# Reading a nanobody interface with a STAS domain protein

The target is a STAS domain-containing protein from Streptacidiphilus, possibly a single domain of it: MNHDQDRDRLSAPHSPGAGQPGTCTCETPPGGVLLYRLRGDHLGSIDFDKPLDGFRAVLVDFTDAGFFGSTALDALLGLRLDAQENGLPVHISAPPPLAARVLQLTGADTLFPRHASLDEALSALT

The starting binder is a nanobody (VHH): QVQLVESGGGSAQPGGSLRLSCAVSGSISGLYSVGWFRQAPGKQRELVARIKADNGKINYADSVKGRFTISRDNGWNTVYLQSNSLKPEDSAVYYCNVRIKNPATGLLDSYWGQGTQVTVSS

Folding the sequences together gives this model.
Amino acid sequence: MNHDQDRDRLSAPHSPGAGQPGTCTCETPPGGVLLYRLRGDHLGSIDFDKPLDGFRAVLVDFTDAGFFGSTALDALLGLRLDAQENGLPVHISAPPPLAARVLQLTGADTLFPRHASLDEALSALT
Amino acid sequence: QVQLVESGGGSAQPGGSLRLSCAVSGSISGLYSVGWFRQAPGKQRELVARIKADNGKINYADSVKGRFTISRDNGWNTVYLQSNSLKPEDSAVYYCNVRIKNPATGLLDSYWGQGTQVTVSS
């Protein structure tokens, strides 16, 4: 039996943060964007607690994210509800394949305009 | 299906206290969070405090940290906000909020109470 194929699937290059503790940091690039950067594995909830007043949009970037579980997805959905109450769209950039598929299967993909990269998302929002 | 009724609002002097309560009725299967928001005239509604149901984590707005305490009973049938050291800028309508994961869609549904007025004299 060929074990190399299983190892290749487990080490897919599209999850650069896999195996690292999950972190979420907040940045305010020019143009009124509130940017959250996700890094590492998000097995539990994510704390999206920055006040939303004064921004035009929220962007959640997955560039360095690994695993993104259902509890983390719930936190993202909560952020969208908070943003909606403030009239702000929530965009995502560089979602890993599993997160993108979960969004598609739940129908949530229509709630989060997505971009292939952080740079593309920032260009679209400014 | 979920209904929320706030109580405990009223008038207070600066430095005083009020205890807000929110009665939660209906099914809370899939409860994601309970919380308090407030809205002052001419301002947008803002988060005051929230409890996540899965791990009990509590978040407070910076403006109320150390003065307000959110809590709930064991069954999540009543949510409280103990509001101490009140200031005139705490004057607002306070709303209870509950978010529940809808198992059919996987999305969150948000439920709101009618609000209760808190007025702190200047």

The site spans a helical surface, including the target's Thr71, Asp74, Leu77, Leu81, Asp82, Glu85, Thr106 and Leu111, and a loop bearing its Ser45, Ile46, Asp47 and Asp49. Residues are numbered sequentially along each chain, not by an antibody scheme.

All structures and binding outcomes here are computed, not measured. Each design is compared with the baseline, the best design so far.

## CDR3 beside the target's helices

Consider swapping the binder's Ser110, which grazes the target's Leu81, to Asp. Does this raise, lower or preserve binding?

Prediction: It lowers binding sharply, and the baseline stands. No reliable pose emerges. A new negative charge near an acidic surface could be responsible, but there are no contacts to confirm this.

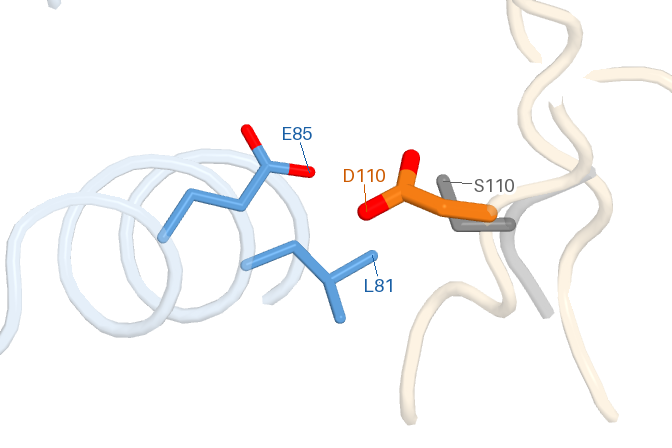
Ser110 to Asp, laid onto the earlier pose near the target's Leu81 and Glu85, with the old side chain gray, the new one orange and target residues blue. Here and below, any dashes link polar atoms that lie close in one sampled model; only those that persist from model to model count as bonds in the text.

The binder's Gly106 lightly touches the target's Asp74 and Leu77. If we swap Gly106 to Leu together with Ser110 to Asp, does the binder hold on any differently?

Prediction: Yes, it holds on better, and both swaps enter the baseline. Leu106 keeps those light contacts and reaches the target's Thr106, while Asp110 still grazes Leu81. Only the leucine separates this design from the previous one, so it makes the difference when Asp110 is present, perhaps by adding nonpolar surface and restraining a flexible loop.

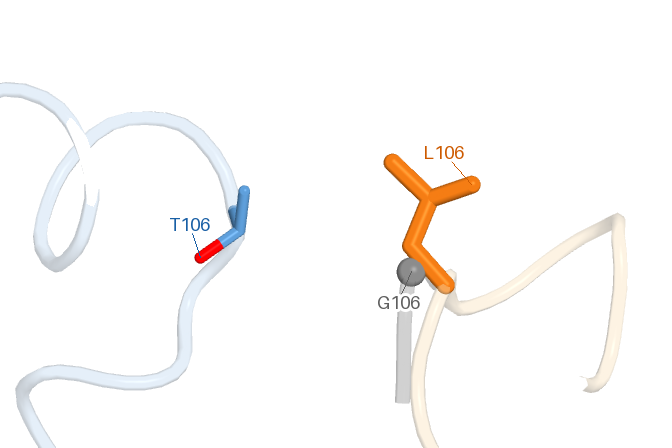
Gly106 to Leu, beside the target's Thr106.

## Around the target's Asp74 and Asp82

The binder's Tyr32 rests against the target's Asp74, and its Arg99 lies on Leu81 while forming a salt bridge with Asp82. If Tyr32 to Phe and Arg99 to Tyr were the only differences from the baseline, would binding remain the same?

Prediction: No, it would fall steeply, with no dependable pose. Tyrosine cannot replace arginine's charge, which is a plausible cause, but this design cannot separate the two swaps.

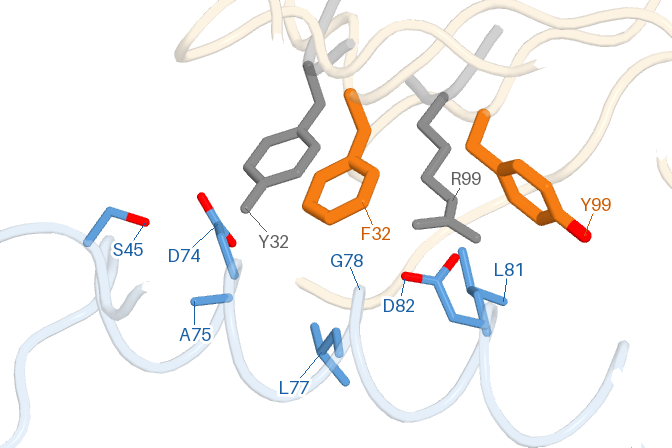
Tyr32 to Phe and Arg99 to Tyr, with target residues including Asp74, Leu81 and Asp82.

The binder's Arg50 also forms a salt bridge with the target's Asp82. Does the Arg50 to Thr design show enhanced affinity over the baseline?

Prediction: No, affinity is greatly diminished. Thr50 makes no lasting contact with the target. Short and uncharged, it cannot supply the bridge, which suggests that one arginine at Asp82 is not enough.

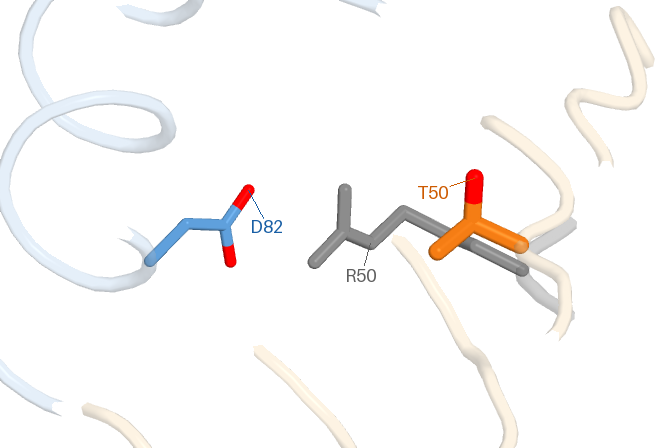
Arg50 to Thr, near the target's Asp82.

Return to the binder's Arg99, with its contacts to the target's Leu81 and Asp82. Does Arg99 to Phe alone make the binder stickier?

Prediction: No, much less sticky, and the model finds no convincing pose. A ring could in principle cover Leu81, but arginine offers both a hydrocarbon stem for the leucine and a positive tip for the aspartate. Both aromatic replacements lack that tip, a likely reason they fare badly.

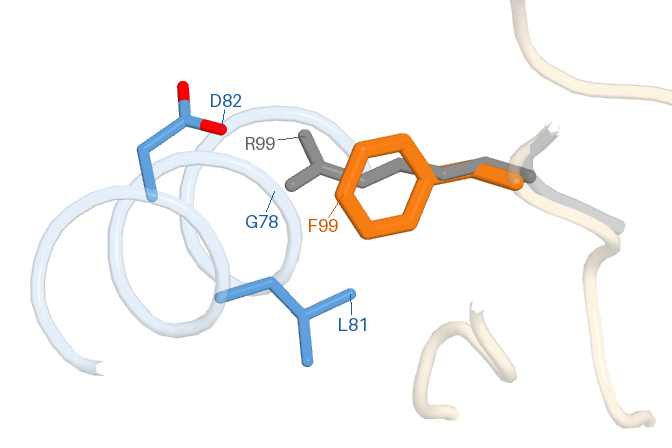
Arg99 to Phe, laid onto the earlier pose beside the target's Gly78, Leu81 and Asp82.

## The CDR loops along the helical surface

Consider Asp54 to Ile in the binder's CDR2, where the aspartate has no consistent target contact. Does it raise, lower or preserve binding?

Prediction: It raises binding, and Ile54 joins the baseline. The isoleucine brushes the target's Thr71. Elsewhere, the binder's Lys57 gains a salt bridge with the target's Asp49, while its Gln44 stops packing against Asn86. With so little direct contact, the benefit may come from removing a negative charge near an acidic target.

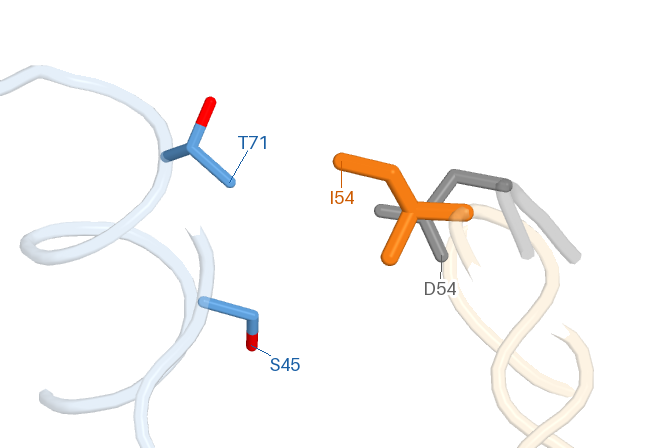
Asp54 to Ile, near the target's Ser45 and Thr71.

In this baseline, the binder's Leu106 sits against the target's Thr106. If we swap Leu106 to Ile, does the binder hold on any differently?

Prediction: Yes, it loses some hold, so leucine stays. Ile106 packs against the same threonine, and the contacts do not explain the drop. Isoleucine branches closer to the backbone, which may suit this loop less well.

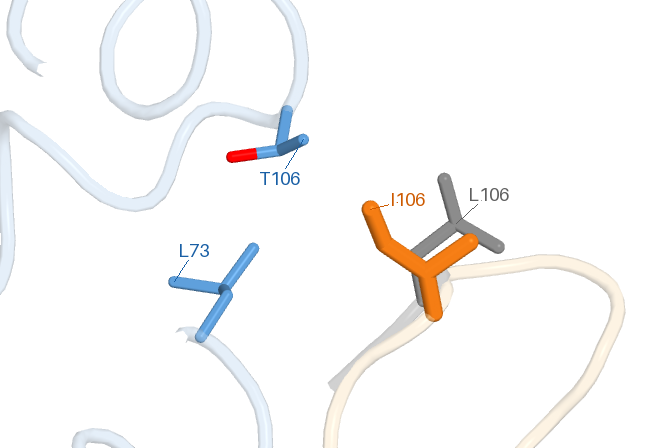
Leu106 to Ile, beside the target's Leu73 and Thr106.

The binder's Asp110 only skims the target's Leu81. If Asp110 to Ser, restoring the original residue, were the only difference, would binding remain the same?

Prediction: No, it would decrease. Ser110 skims Leu81 too, and the binder's Trp112 gains packing against the target's Glu85, but Lys57 loses its bridge to Asp49. Aspartate is therefore preferred here, although it hurt the starting design. Its effect seems to depend on the surrounding binder, perhaps through loop shape.

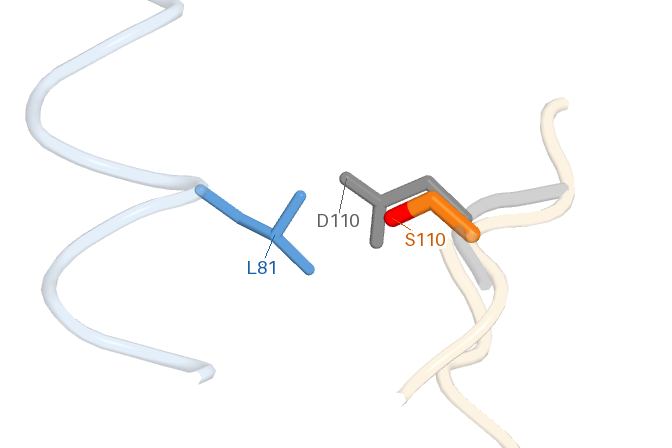
Asp110 to Ser, beside the target's Leu81.

The binder's Leu108 nestles against the target's Leu77. Does the Leu108 to Asn design show enhanced affinity?

Prediction: No, affinity is severely diminished, and no pose is trustworthy. Asparagine is close to leucine in size but polar. Pressing its amide against a leucine would probably cost hydrogen bonds to water without replacing them.

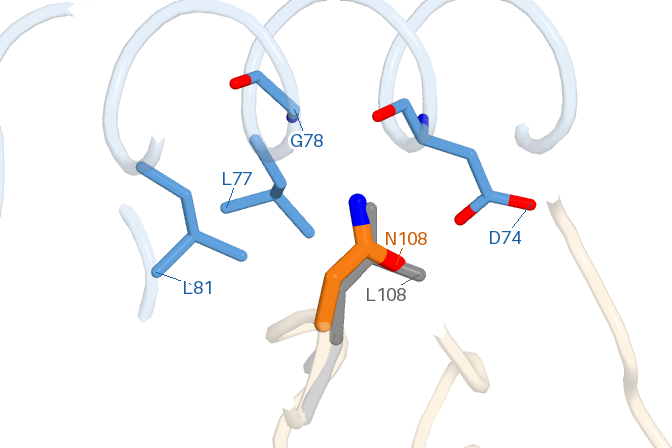
Leu108 to Asn, laid onto the earlier pose near the target's Asp74, Leu77, Gly78 and Leu81.

The binder's Tyr32 still lies against the target's Asp74. Does Tyr32 to Phe, this time alone, make the binder stickier?

Prediction: No, about equally sticky, and the baseline keeps tyrosine. Phe32 packs against Asp74 just the same, so the hydroxyl appears dispensable. This also points to Arg99 to Tyr as the likelier problem in the earlier pair.

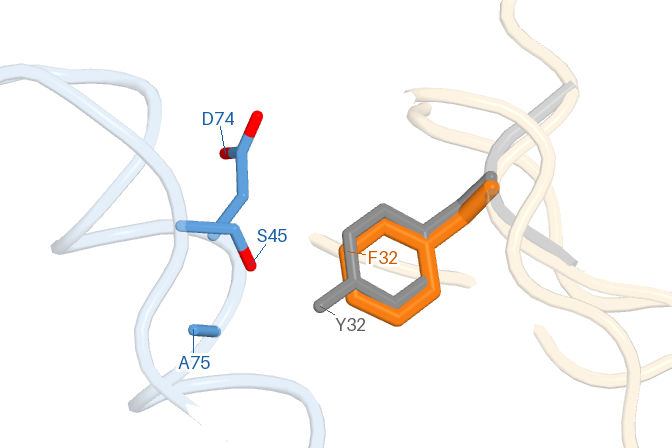
Tyr32 to Phe, near the target's Ser45, Asp74 and Ala75.

Consider the binder's Asp110 to Tyr, again at the position that grazes the target's Leu81. Does it raise, lower or preserve binding?

Prediction: It lowers binding drastically, leaving no reliable pose. The large ring may be hard to accommodate, adding to the cost of giving up aspartate.

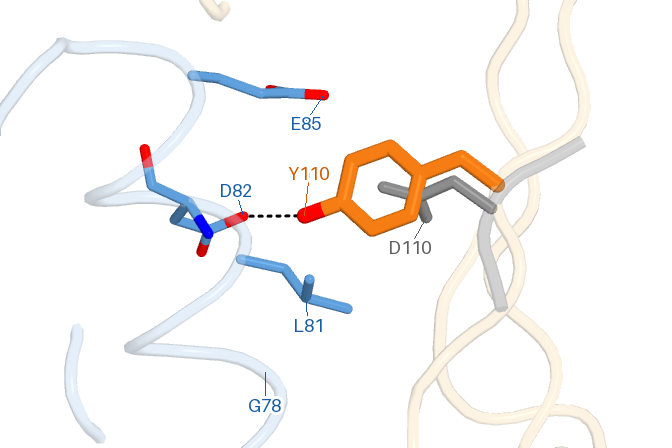
Asp110 to Tyr, near the target's Gly78, Leu81, Asp82 and Glu85.

## CDR2 and the target's acidic loop

The binder's Lys52 hydrogen-bonds to the target's Ser45 and the backbone of Ile46. If we swap Lys52 to Asp, along with Asp110 to Gly beside the target's Leu81, does the binder hold on any differently?

Prediction: Yes, it loses much of its hold. Asp52 merely brushes Ser45, and Gly110 grazes Leu81. The binder's Lys57 loses its packing on Asp47 and its bridge to Asp49. New contacts from Tyr32 to the target's Ala75 backbone and from Trp112 to Glu85 do not compensate. Reversing a charge beside an acidic loop is a reasonable suspect, but glycine could also loosen CDR3, and neither swap is isolated.

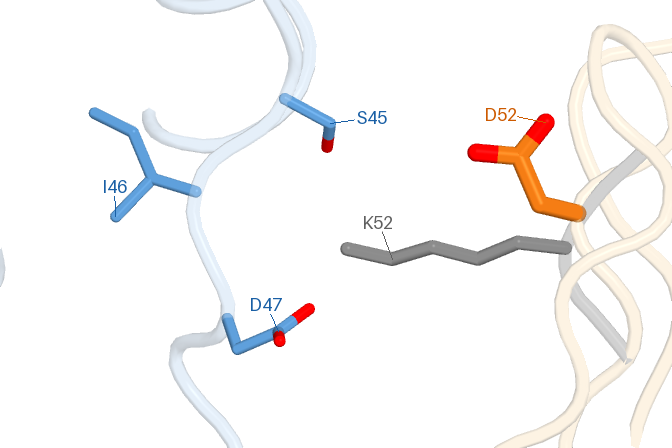
Lys52 to Asp, beside the target's Ser45, Ile46 and Asp47.

The binder's Asn59 makes glancing contact with the target's Asp49. If Asn59 to Tyr were the only difference, would binding remain the same?

Prediction: No, it would decrease. Tyr59 packs against Asp49, the binder's Lys52 gains a bridge to Asp47, and its Gln44 meets Asn86 again. However, Lys57 loses its bridge to Asp49, and the binder's Asp110 comes close to the like charge of the target's Glu85. These electrostatic costs may outweigh the gains.

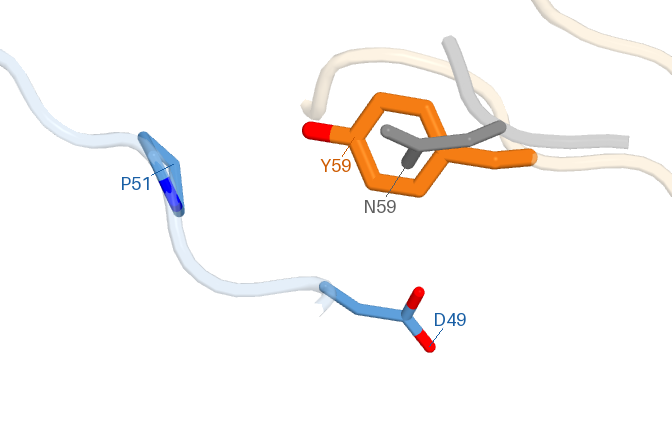
Asn59 to Tyr, beside the target's Asp49 and Pro51.

## The target's leucines and their neighbours

The binder's Leu107 packs against the target's Leu77 and Leu111. Does the Leu107 to Phe design show enhanced affinity?

Prediction: No, affinity is comparable, so leucine remains. Phe107 keeps both contacts and also reaches the target's Gly107 and Ala108. The patch seems to accept a larger nonpolar group without rewarding it.

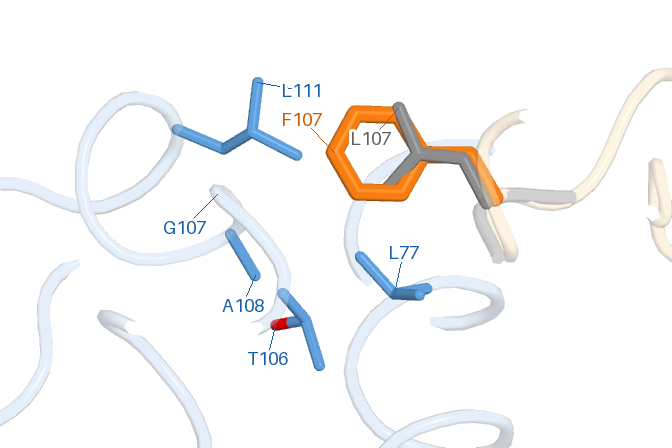
Leu107 to Phe, among the target's Leu77, Thr106, Gly107, Ala108 and Leu111.

Does swapping the binder's Leu107 to Lys, against those same two target leucines, make the binder stickier?

Prediction: No, far less sticky, with no credible pose. Positive charge suits the target's aspartates, but here it would probably be shielded from water without a partner. Leucine and phenylalanine both avoid that cost.

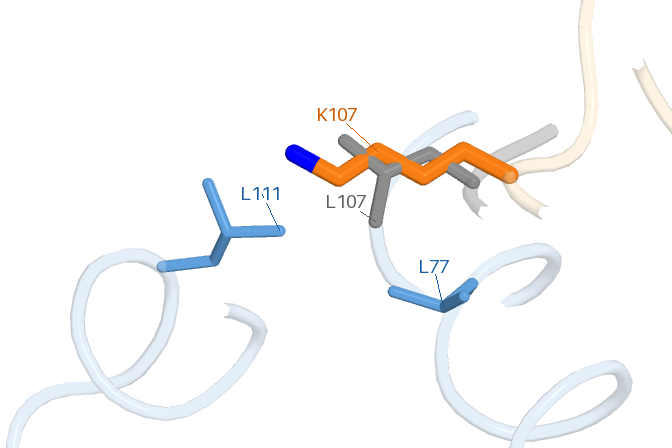
Leu107 to Lys, near the target's Leu77 and Leu111.

Consider the binder's Asp110 to Val, where aspartate only just reaches the target's Leu81. Does it raise, lower or preserve binding?

Prediction: It lowers binding. Val110 packs against Leu81, and the binder's Leu108 now does too, so the contacts do not account for the loss. As with serine, the result suggests that aspartate contributes something other than direct packing.

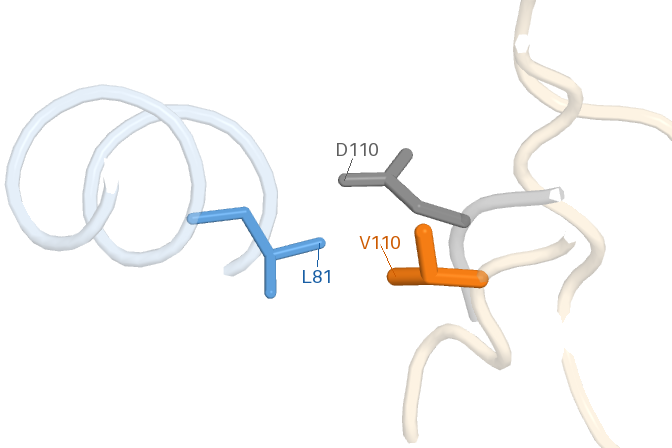
Asp110 to Val, beside the target's Leu81.

The binder's Leu108 rests on the target's Leu77, and its Asp110 grazes Leu81. If we swap Leu108 to Lys and Asp110 to Leu, does the binder hold on any differently?

Prediction: Yes, its hold weakens greatly, and no dependable pose emerges. Lysine, like asparagine earlier, brings a polar group to a nonpolar contact. Yet other replacements of Asp110 are also costly, so either swap or both could be responsible.

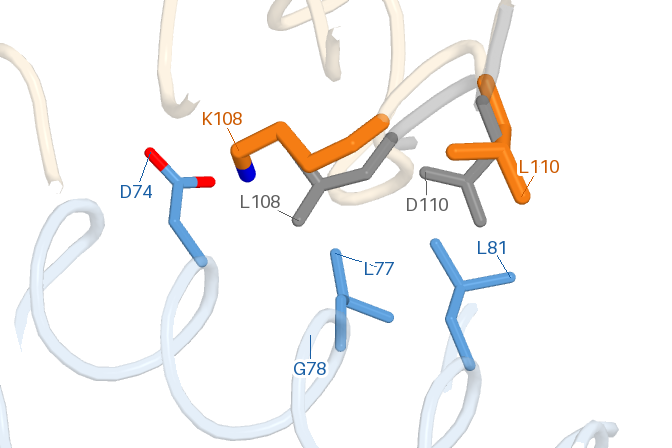
Leu108 to Lys and Asp110 to Leu, laid onto the earlier pose near the target's Asp74, Leu77, Gly78 and Leu81.

The binder's Lys57 packs against the target's Asp47 and bridges to both Asp47 and Asp49, while its Leu107 covers Leu77 and Leu111. If Lys57 to Arg and Leu107 to Phe were the only differences, would binding remain the same?

Prediction: No, it would drop steeply, with no reliable pose. Phe107 alone is tolerated on this baseline, which implicates Arg57, by itself or in combination. Arginine keeps the charge, but its broad, flat tip may fit the two aspartates less well.

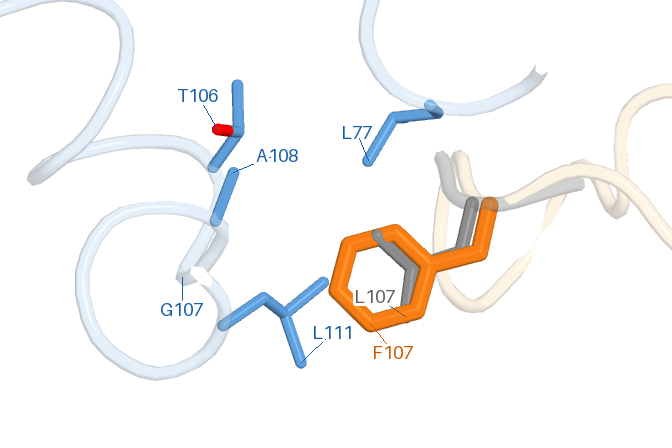
Leu107 to Phe, with the target's Leu77, Thr106, Gly107, Ala108 and Leu111.

## The whole interface

The best design carries Asp54 to Ile, Gly106 to Leu and Ser110 to Asp: QVQLVESGGGSAQPGGSLRLSCAVSGSISGLYSVGWFRQAPGKQRELVARIKAINGKINYADSVKGRFTISRDNGWNTVYLQSNSLKPEDSAVYYCNVRIKNPATLLLDDYWGQGTQVTVSS

It is predicted to bind far better than the starting nanobody, although the modelled interface is only moderately confident.

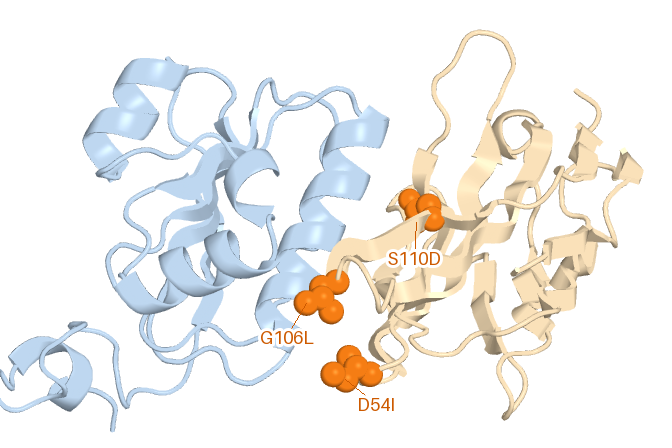
The final complex, with the target pale blue, the binder pale orange and the side chains that differ from the start as orange spheres.

## What this target wants

The predictions favor positive side chains aimed at the target's acidic residues. The binder's Arg50 and Arg99 share Asp82, and replacing either is very costly. Its Lys57 spans Asp47 and Asp49, and Lys52 hydrogen-bonds to the same loop, though both are changed only in paired swaps. The binder's Lys101 and Arg45 bridge to Asp74 and Glu85 respectively, but their importance is untested.

In CDR3, the predictions favor a nonpolar run: leucine over isoleucine at 106 against the target's Thr106, leucine or phenylalanine at 107 against Leu77 and Leu111, and leucine at 108 against Leu77. Either tyrosine or phenylalanine serves at binder position 32. Isoleucine is preferred to aspartate at 54, and aspartate is the best residue tried at 110 once Leu106 is present.

They argue against lysine at 107, polar groups at 108, rings at 59, 99 or 110, and assuming that arginine can stand in for Lys57. Extra packing alone is a poor guide, since several designs gain contacts with no improvement in predicted binding.